The target was the J domain of the chaperone protein DnaJ from Synechococcus elongatus. The site considered here spanned a helical surface, where charged side chains lay among aromatic ones, and an adjoining loop.

Target sequence: DYYALLGIPQSADQAAIKAAFRKLARQCHPDLNPGDRQAEERFKQISEAYEILSDPDRRAEYQRFS

Starting antibody Fv: VH: QVQLVQSGAEVKKPGSSVKVSCKASGYDNDFVAYSWVRQAPGQGLEWIGGILPDFDKANYNAKFQGRVTITVDKSTTTAYMELSSLRSEDTAVYFCARRNIGPRYSGMKVWGQGTTVTVSS VL: DIQMTQSPSSLSASVGDRVTITCKASQSIDKDLAWYQQKPGKAPKFLIYATSNRASGVPDRFSGSGSGTDFTLTISSLQPEDFATYFCQQYESTPRTFGQGTKLEIK

Predicted complex (target, then binder):
């Protein structure tokens, strides 16, 4: 669940989605955590969630099929 | 759209330092990274390092560690790369580039025009 | 460091030809690969990201494929403006590394 990955409610607006991603990225971005495979995996997960939820069309499609 | 405008060409003597600027205009600073890449005459591209302005964190290619400092002035949206203890092998065009910090945009989407640095005795 | 090796180093081709450039990584980079086009005296131009996604404004004749360690850039019908040097670049890990480049000459 992409909302759970970002730690936000399904009702979150775009500003809240962006803020959640920024906070998590600060913790686990690969450039900040070189060689840390757990951080890298976490960053890929939150990046996928952000890619879908930050695009209104992809977000609407995700909600329709989930 | 986003533009990156770099400072002008430099001619330097061995042992000196050079500081190249890269001013960004027309964009939002959120979720971006700056990178510095150089290209010696007739050669390929070499990544020097980068900086994540939101986190004030720079990382460097080990080849340049100890000789390079990358910074950003957020108030002017200007990135800087300073390379010290210059040698003739440092003669190159130095590019700044901007990328998104997400995986899908981790490629260097926007490039500055390049700054020629010539190191000669 | 992840080494990126391009093949060939240079090639000549005619307008209309299908051209293939390969890029091998010394270890898996998943799909974290970009391609750049560079014309003489110019900055590199962002062409392909995430192995196969064309950047905005890049013509359909450019395509990328691959995963893991083996990647390909294909130009399906070469045009005169495609004369350039092409670089692959991995962004799976730090330091970011580029292939040595492939110089494409148009006959």
């Amino acid at each position: 669940d992409y909302y759970a990955l970002l730690g936000i409610p399904q009702s979150a607006d775009q500003a809240a989605i962006k803020a959640a991603f920024r906070k998590l990225a600060r913790q686990c971005h690969p450039d900040l955590n070189p060689g840390d495979r757990q951080a890298e995996e976490r960053f890929k997960q939150i990046s996928e969630a952000y890619e879908i939820l930050s695009d209104p069309d992809r977000r609407a499609e995700y909600q329709r099929f989930s | 759209q986003v533009q990156l405008v770099q400072s002008g060409a430099e001619v330097k003597k061995p042992g000196s330092s050079v500081k190249v600027s890269c001013k960004a205009s027309g964009y939002d600073n959120d979720f971006v990274a700056y990178s510095w890449v150089r290209q010696a005459p007739g050669q390929g591209l070499e990544w020097i390092g980068g900086i994540l302005p939101d986190f004030d964190k720079a990382n460097y290619n080990a080849k340049f560690q100890g000789r390079v400092t990358i910074t950003v002035d957020k108030s002017t949206t200007t990135a800087y790369m300073e390379l010290s203890s210059l040698r003739s092998e440092d003669t190159a065009v130095y590019f700044c580039a901007r990328r998104n910090i997400g995986p899908r945009y981790s490629g260097m989407k926007v490039w500055g025009q390049g700054t020629t640095v010539t190191v000669s005795s | 460091d992840i080494q990126m090796t391009q093949s060939p180093s240079s090639l000549s081709a005619s307008v209309g030809d299908r051209v293939t450039i390969t890029c091998k990584a010394s270890q898996s980079i998943d799909k974290d690969l970009a391609w750049y086009q560079q014309k003489p005296g110019k900055a590199p131009k962002f062409l392909i990201y995430a192995t196969s996604n064309r950047a905005s404004g890049v013509p359909d004749r450019f395509s990328g494929s691959g995963s893991g360690t083996d990647f390909t850039l294909t130009i399906s019908s070469l045009q005169p403006e495609d004369f350039a040097t092409y670089f692959c670049q991995q962004y799976e890990s730090t330091p970011r590394t580029f292939g040595q480049g492939t110089k494409l000459e148009i006959k």

All structures and outcomes were computed rather than measured, so experiments might tell a different story. Binder residues carry H: (heavy chain) or L: (light chain), target residues have no prefix, and numbering is sequential along each chain. Each variant was compared with its parent, the best design up to that point.

## Variant 1

Changing H: glycine 102 to alanine, in CDR-H3, was predicted to be beneficial. The starting antibody could not be placed reliably on the target, whereas H:Ala102 now rested against Phe21 and Ser47. Alanine adds a methyl group and restricts the backbone, so it may have both filled space and steadied the loop. This design became the parent.

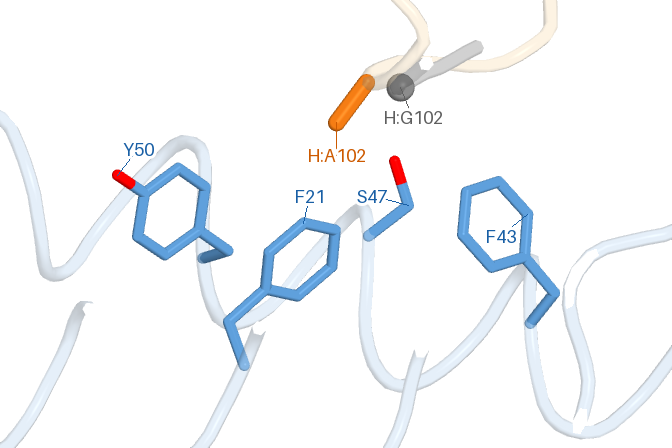
H: glycine 102 to alanine near Phe21, Phe43, Ser47 and Tyr50, with the old residue gray, the new one orange and target residues blue. Only one of the repeated predictions is pictured each time, with dashes for its possible hydrogen bonds; only those that persist from model to model count as bonds in the text.

## Variant 2

The substitution of L: glutamate 92 to lysine, in CDR-L3, was predicted to be neutral and was not kept. Repulsion from Glu40 gave way to a salt bridge, but the lysine approached the positive Arg37, and H:Arg104 lost its contacts with Glu40, Pro30 and Phe43. These effects plausibly cancelled.

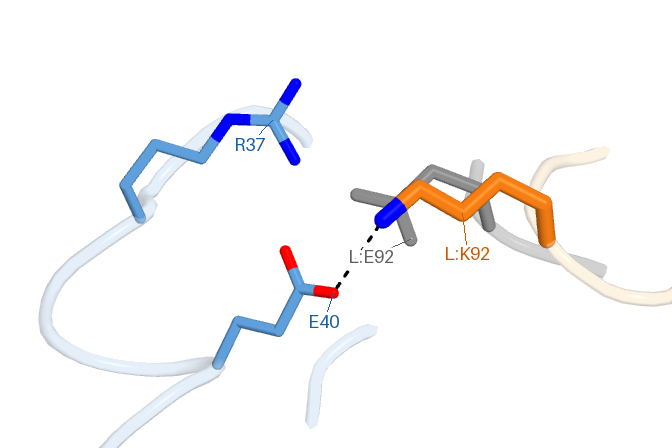
L: glutamate 92 to lysine, with Arg37 and Glu40.

## Variant 3

In CDR-H2, H: phenylalanine 55 to tyrosine was predicted to be tolerated, without gain, so the parent stayed. The ring still lay against Arg26 and Leu32, but traded packing with Arg22 and Ala25 for a hydrogen bond to the Arg22 backbone. H:Asp54 lost its own hydrogen bond to Arg22, perhaps offsetting the new one.

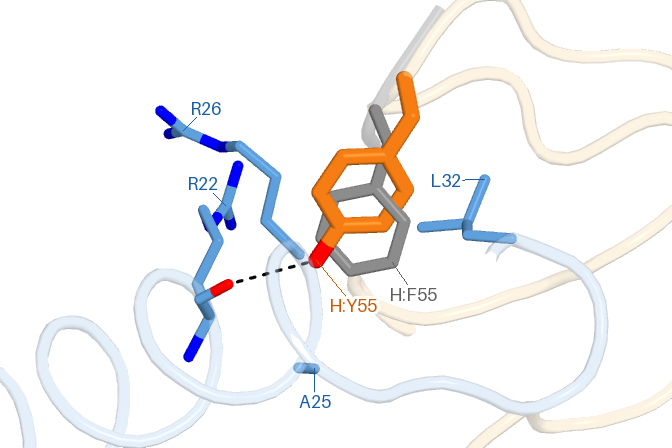
H: phenylalanine 55 to tyrosine, with Arg22, Ala25, Arg26 and Leu32.

## Variant 4

Pairing H: phenylalanine 55 to tyrosine with L: threonine 94 to valine was computed to be favorable, and both were carried forward. This time the tyrosine made its hydrogen bond while still packing against Arg22, and H:Ile101 gained a backbone hydrogen bond to His29. Since tyrosine alone had been neutral, the CDR-L3 valine apparently mattered, alone or in combination. Its contacts did not show why: like threonine, it only grazed Asp31.

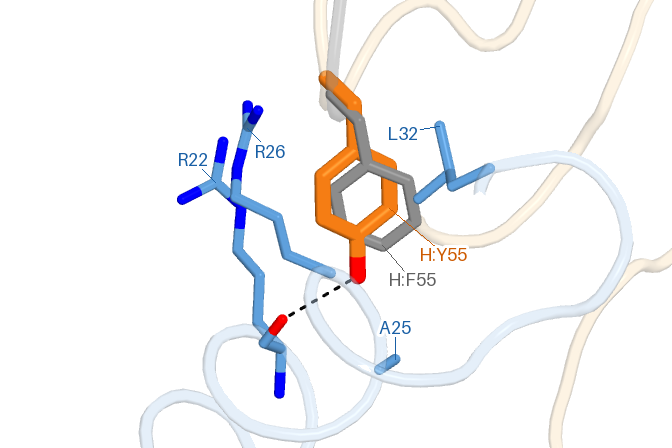
H: phenylalanine 55 to tyrosine in the paired variant, with Arg22, Ala25, Arg26 and Leu32.

## Variant 5

Together, H: aspartate 30 to tyrosine and H: asparagine 59 to lysine were predicted to be deleterious and were dropped. The CDR-H1 aspartate had formed a salt bridge with Lys18, while the uncharged tyrosine found no lasting partner. Either residue at H:59 only brushed Asp31, making the lost bridge the likelier, though unproven, cause.

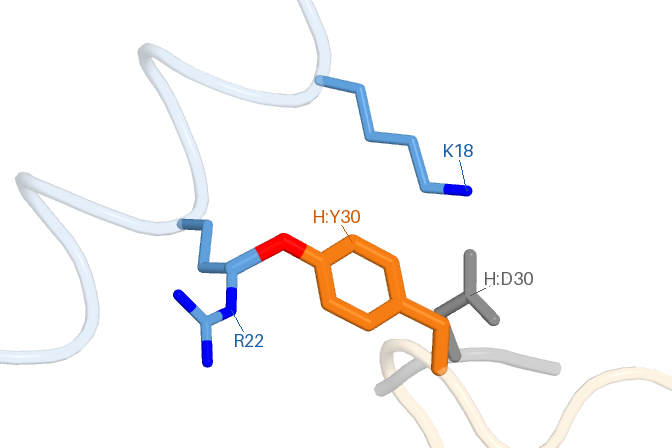
H: aspartate 30 to tyrosine, with Lys18 and Arg22.

## Variant 6

Changing L: arginine 96 to lysine, in CDR-L3, was predicted to be advantageous and gave a new parent. Both residues formed a salt bridge with Asp31, so that contact did not explain the gain. Relief of a repulsion between L:Asp32 and Glu40 may have contributed.

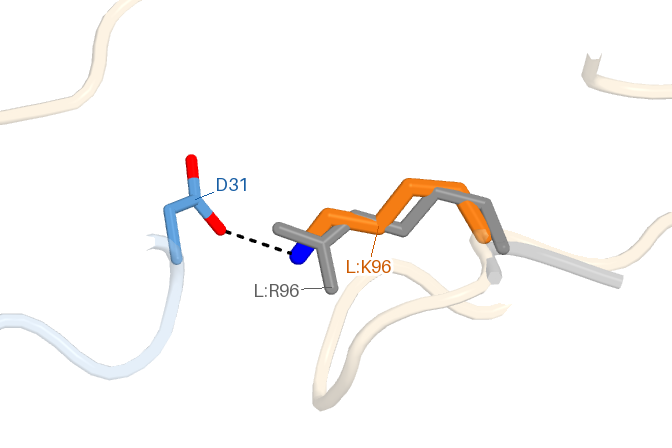
L: arginine 96 to lysine, with Asp31.

## Variant 7

The combination of H: proline 103 to isoleucine and L: glutamate 92 to lysine was predicted to be neutral, leaving the parent unchanged. In CDR-H3, isoleucine gave up proline's packing against Glu51 and backbone hydrogen bond to Ser47. Compensation may have come from H:Ala102, which took over the Ser47 bond, and from L:Lys92 pairing with Glu40.

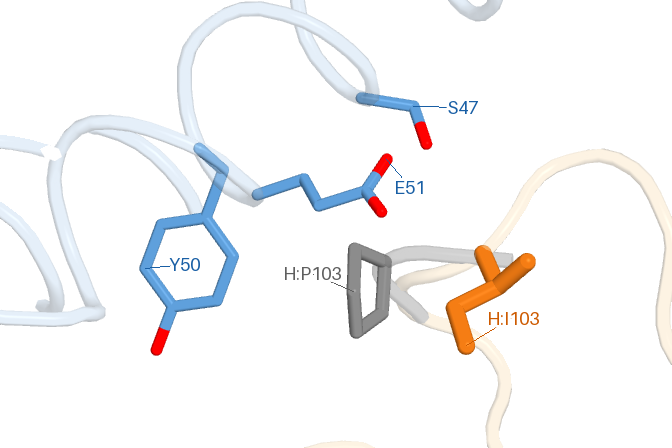
H: proline 103 to isoleucine, with Ser47, Tyr50 and Glu51.

## Variant 8

This variant combined H: aspartate 54 to tyrosine, H: tyrosine 55 to tryptophan, H: arginine 99 to lysine and H: proline 103 to leucine. It was computed to be strongly unfavorable and was discarded. Salt bridges from H:54 to Arg22 and from H:99 to Asp31 disappeared, as did hydrogen bonds from H:55 and H:103. The bulkier residues still touched the target, suggesting that packing could not replace the polar contacts, although no single substitution could be blamed.

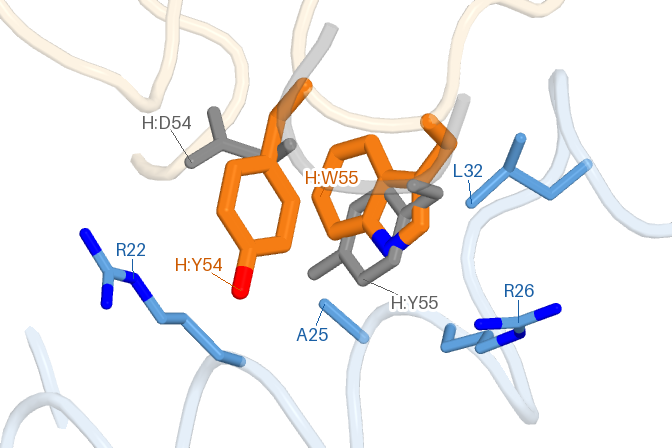
H: tyrosine 55 to tryptophan and H: aspartate 54 to tyrosine, with Arg22, Ala25, Arg26 and Leu32.

## Variant 9

In CDR-H1, H: phenylalanine 31 to leucine was predicted to be severely damaging, and the parent stood. Leucine preserved contact with Lys18, Phe21 and Arg22 but fell short of Tyr50. CDR-H3 also lost backbone hydrogen bonds to His29 and Ser47, so the cost may have arisen partly in that neighboring loop.

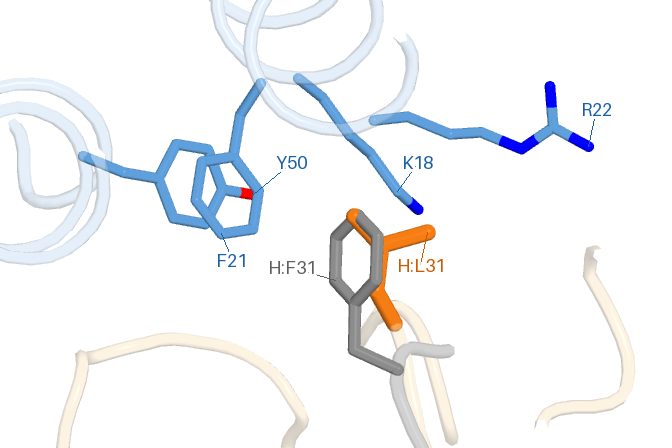
H: phenylalanine 31 to leucine, with Lys18, Phe21, Arg22 and Tyr50.

## Variant 10

Next came H: phenylalanine 31 to tryptophan, H: leucine 52 to valine, H: alanine 102 to serine and L: glutamate 92 to alanine. The set was predicted to be highly deleterious and was rejected. The three heavy-chain positions had supplied packing against residues including Phe21, Tyr50 and Leu32. Altering their size or polarity may have spoiled the fit, but no reliable binding arrangement emerged to check this.

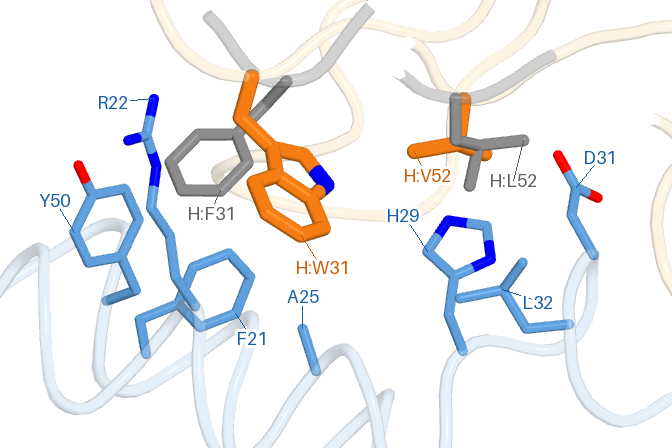
H: phenylalanine 31 to tryptophan and H: leucine 52 to valine, with target residues including Phe21, Asp31, Leu32 and Tyr50.

## Variant 11

Combining H: leucine 52 to arginine with L: glutamate 92 to asparagine was computed to be very unfavorable, and neither was kept. The antibody's placement again became uncertain. H:Leu52 had nestled against Asp31 and Leu32, where a long, charged arginine might fit poorly, though its effect was not isolated.

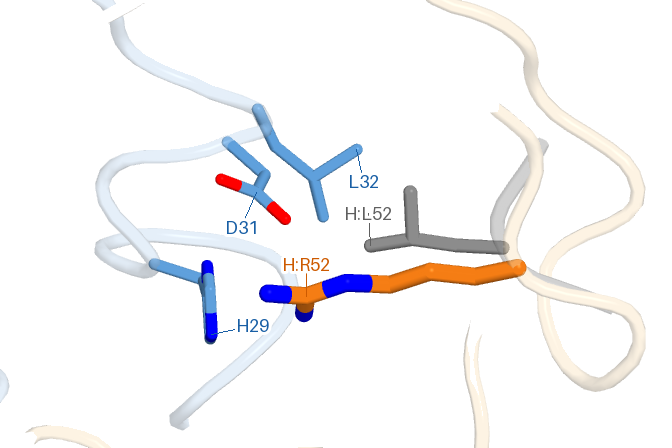
H: leucine 52 to arginine, overlaid on the parent's pose beside His29, Asp31 and Leu32.

## Variant 12

This variant joined H: phenylalanine 31 to leucine, H: arginine 104 to proline, H: methionine 108 to phenylalanine and L: glutamate 92 to lysine. It was predicted to be beneficial and became the parent. H:Leu31 again missed Tyr50, which H:Ala102 picked up. L:Lys92 formed a salt bridge with Glu40, and H:Asp30 gained one with Arg22. H:Pro104 gave up arginine's bridge to Glu51, and neither it nor H:Phe108 steadily touched the target.

Alone, the leucine had been very damaging and the lysine neutral, so context evidently mattered. The proline or phenylalanine may have shaped CDR-H3 indirectly, but their contributions could not be separated.

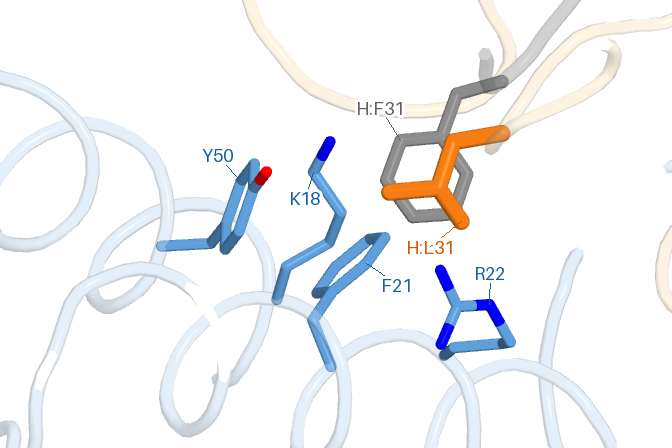
H: phenylalanine 31 to leucine in the combined variant, with Lys18, Phe21, Arg22 and Tyr50.

## Variant 13

Changing H: aspartate 30 to isoleucine was predicted to be damaging and was not retained. Salt bridges to Lys18 and Arg22 gave way to a glancing contact with Lys18. This single substitution supported the inference from variant 5 that negative charge suited this basic patch.

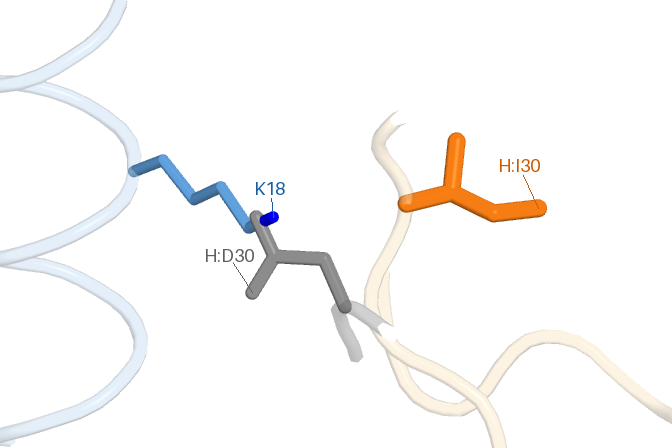
H: aspartate 30 to isoleucine beside Lys18, with the parent overlaid on the variant's pose.

## Variant 14

The pair H: leucine 52 to isoleucine and H: proline 103 to isoleucine was computed to be unfavorable and was set aside. H:Ile52 kept Leu32 but lost Asp31. H:Ile103 made none of proline's contacts with Phe21, Ser47 and Glu51, and H:Tyr105 let go of Phe43 and Ser47. All the exchanged residues were nonpolar, which pointed to shape at one or both positions.

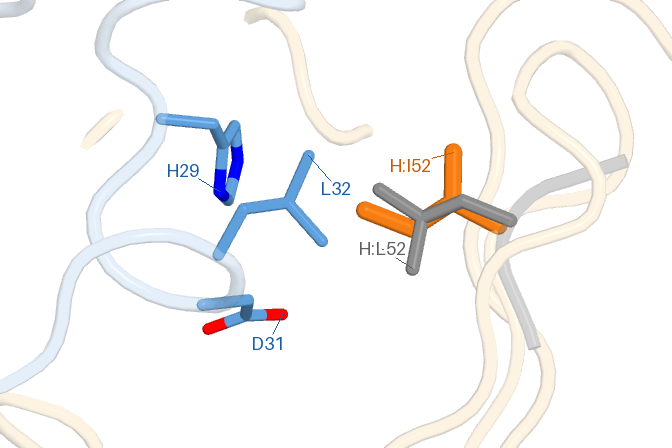
H: leucine 52 to isoleucine, with His29, Asp31 and Leu32.

## Variant 15

In CDR-L1, L: aspartate 32 to alanine was predicted to be neutral, and the parent remained. Neither residue made lasting contact with the target, consistent with the lack of effect.

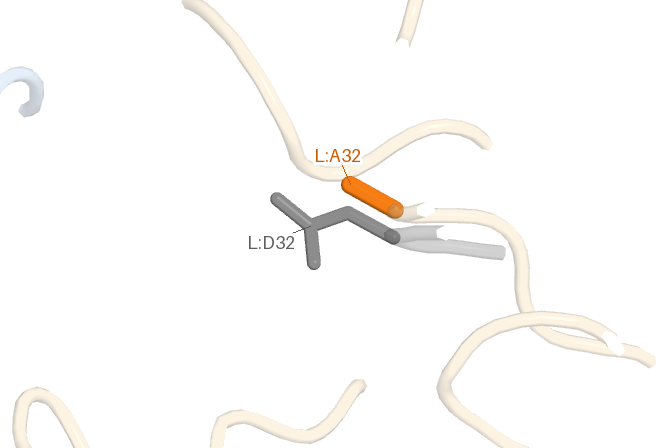
L: aspartate 32 to alanine, with no target residue near enough to draw.

## What the target wanted

Variant 12 was the best design overall, predicted to be far better than the start and with a confidently modelled interface.

Final sequence: VH: QVQLVQSGAEVKKPGSSVKVSCKASGYDNDLVAYSWVRQAPGQGLEWIGGILPDYDKANYNAKFQGRVTITVDKSTTTAYMELSSLRSEDTAVYFCARRNIAPPYSGFKVWGQGTTVTVSS VL: DIQMTQSPSSLSASVGDRVTITCKASQSIDKDLAWYQQKPGKAPKFLIYATSNRASGVPDRFSGSGSGTDFTLTISSLQPEDFATYFCQQYKSVPKTFGQGTKLEIK

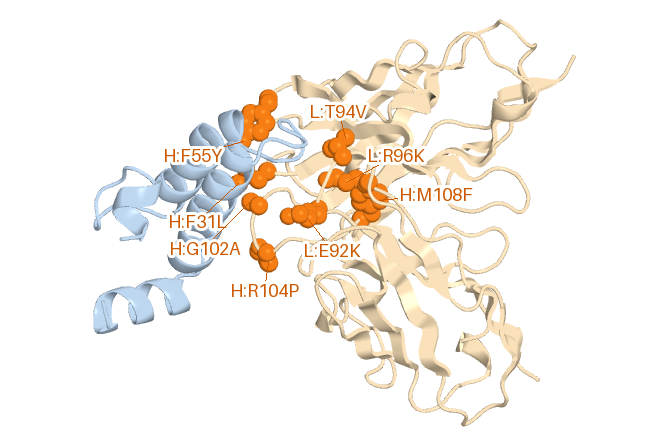
The final complex, with the target pale blue, the binder pale orange and side chains differing from the start as orange spheres.

The predictions favored charges matched to each patch: acidic H:Asp30 and H:Asp54 facing the Lys18 and Arg22 patch, and basic H:Arg99 and L:Lys96 facing Asp31. L:Lys92 paired with Glu40 but brought no gain alone.

They also favored compact H:Ala102 and H:Pro103 against Phe21, H:Leu52 against the target loop, and tyrosines that combined packing with hydrogen bonding at H:55 and H:105. H:31 carried a hydrophobic side chain, with leucine succeeding only alongside other substitutions.

The predictions argued against removing the charge at H:30, shrinking H:Phe31 alone, and combinations that replaced H:Leu52 or traded salt bridges for bulk.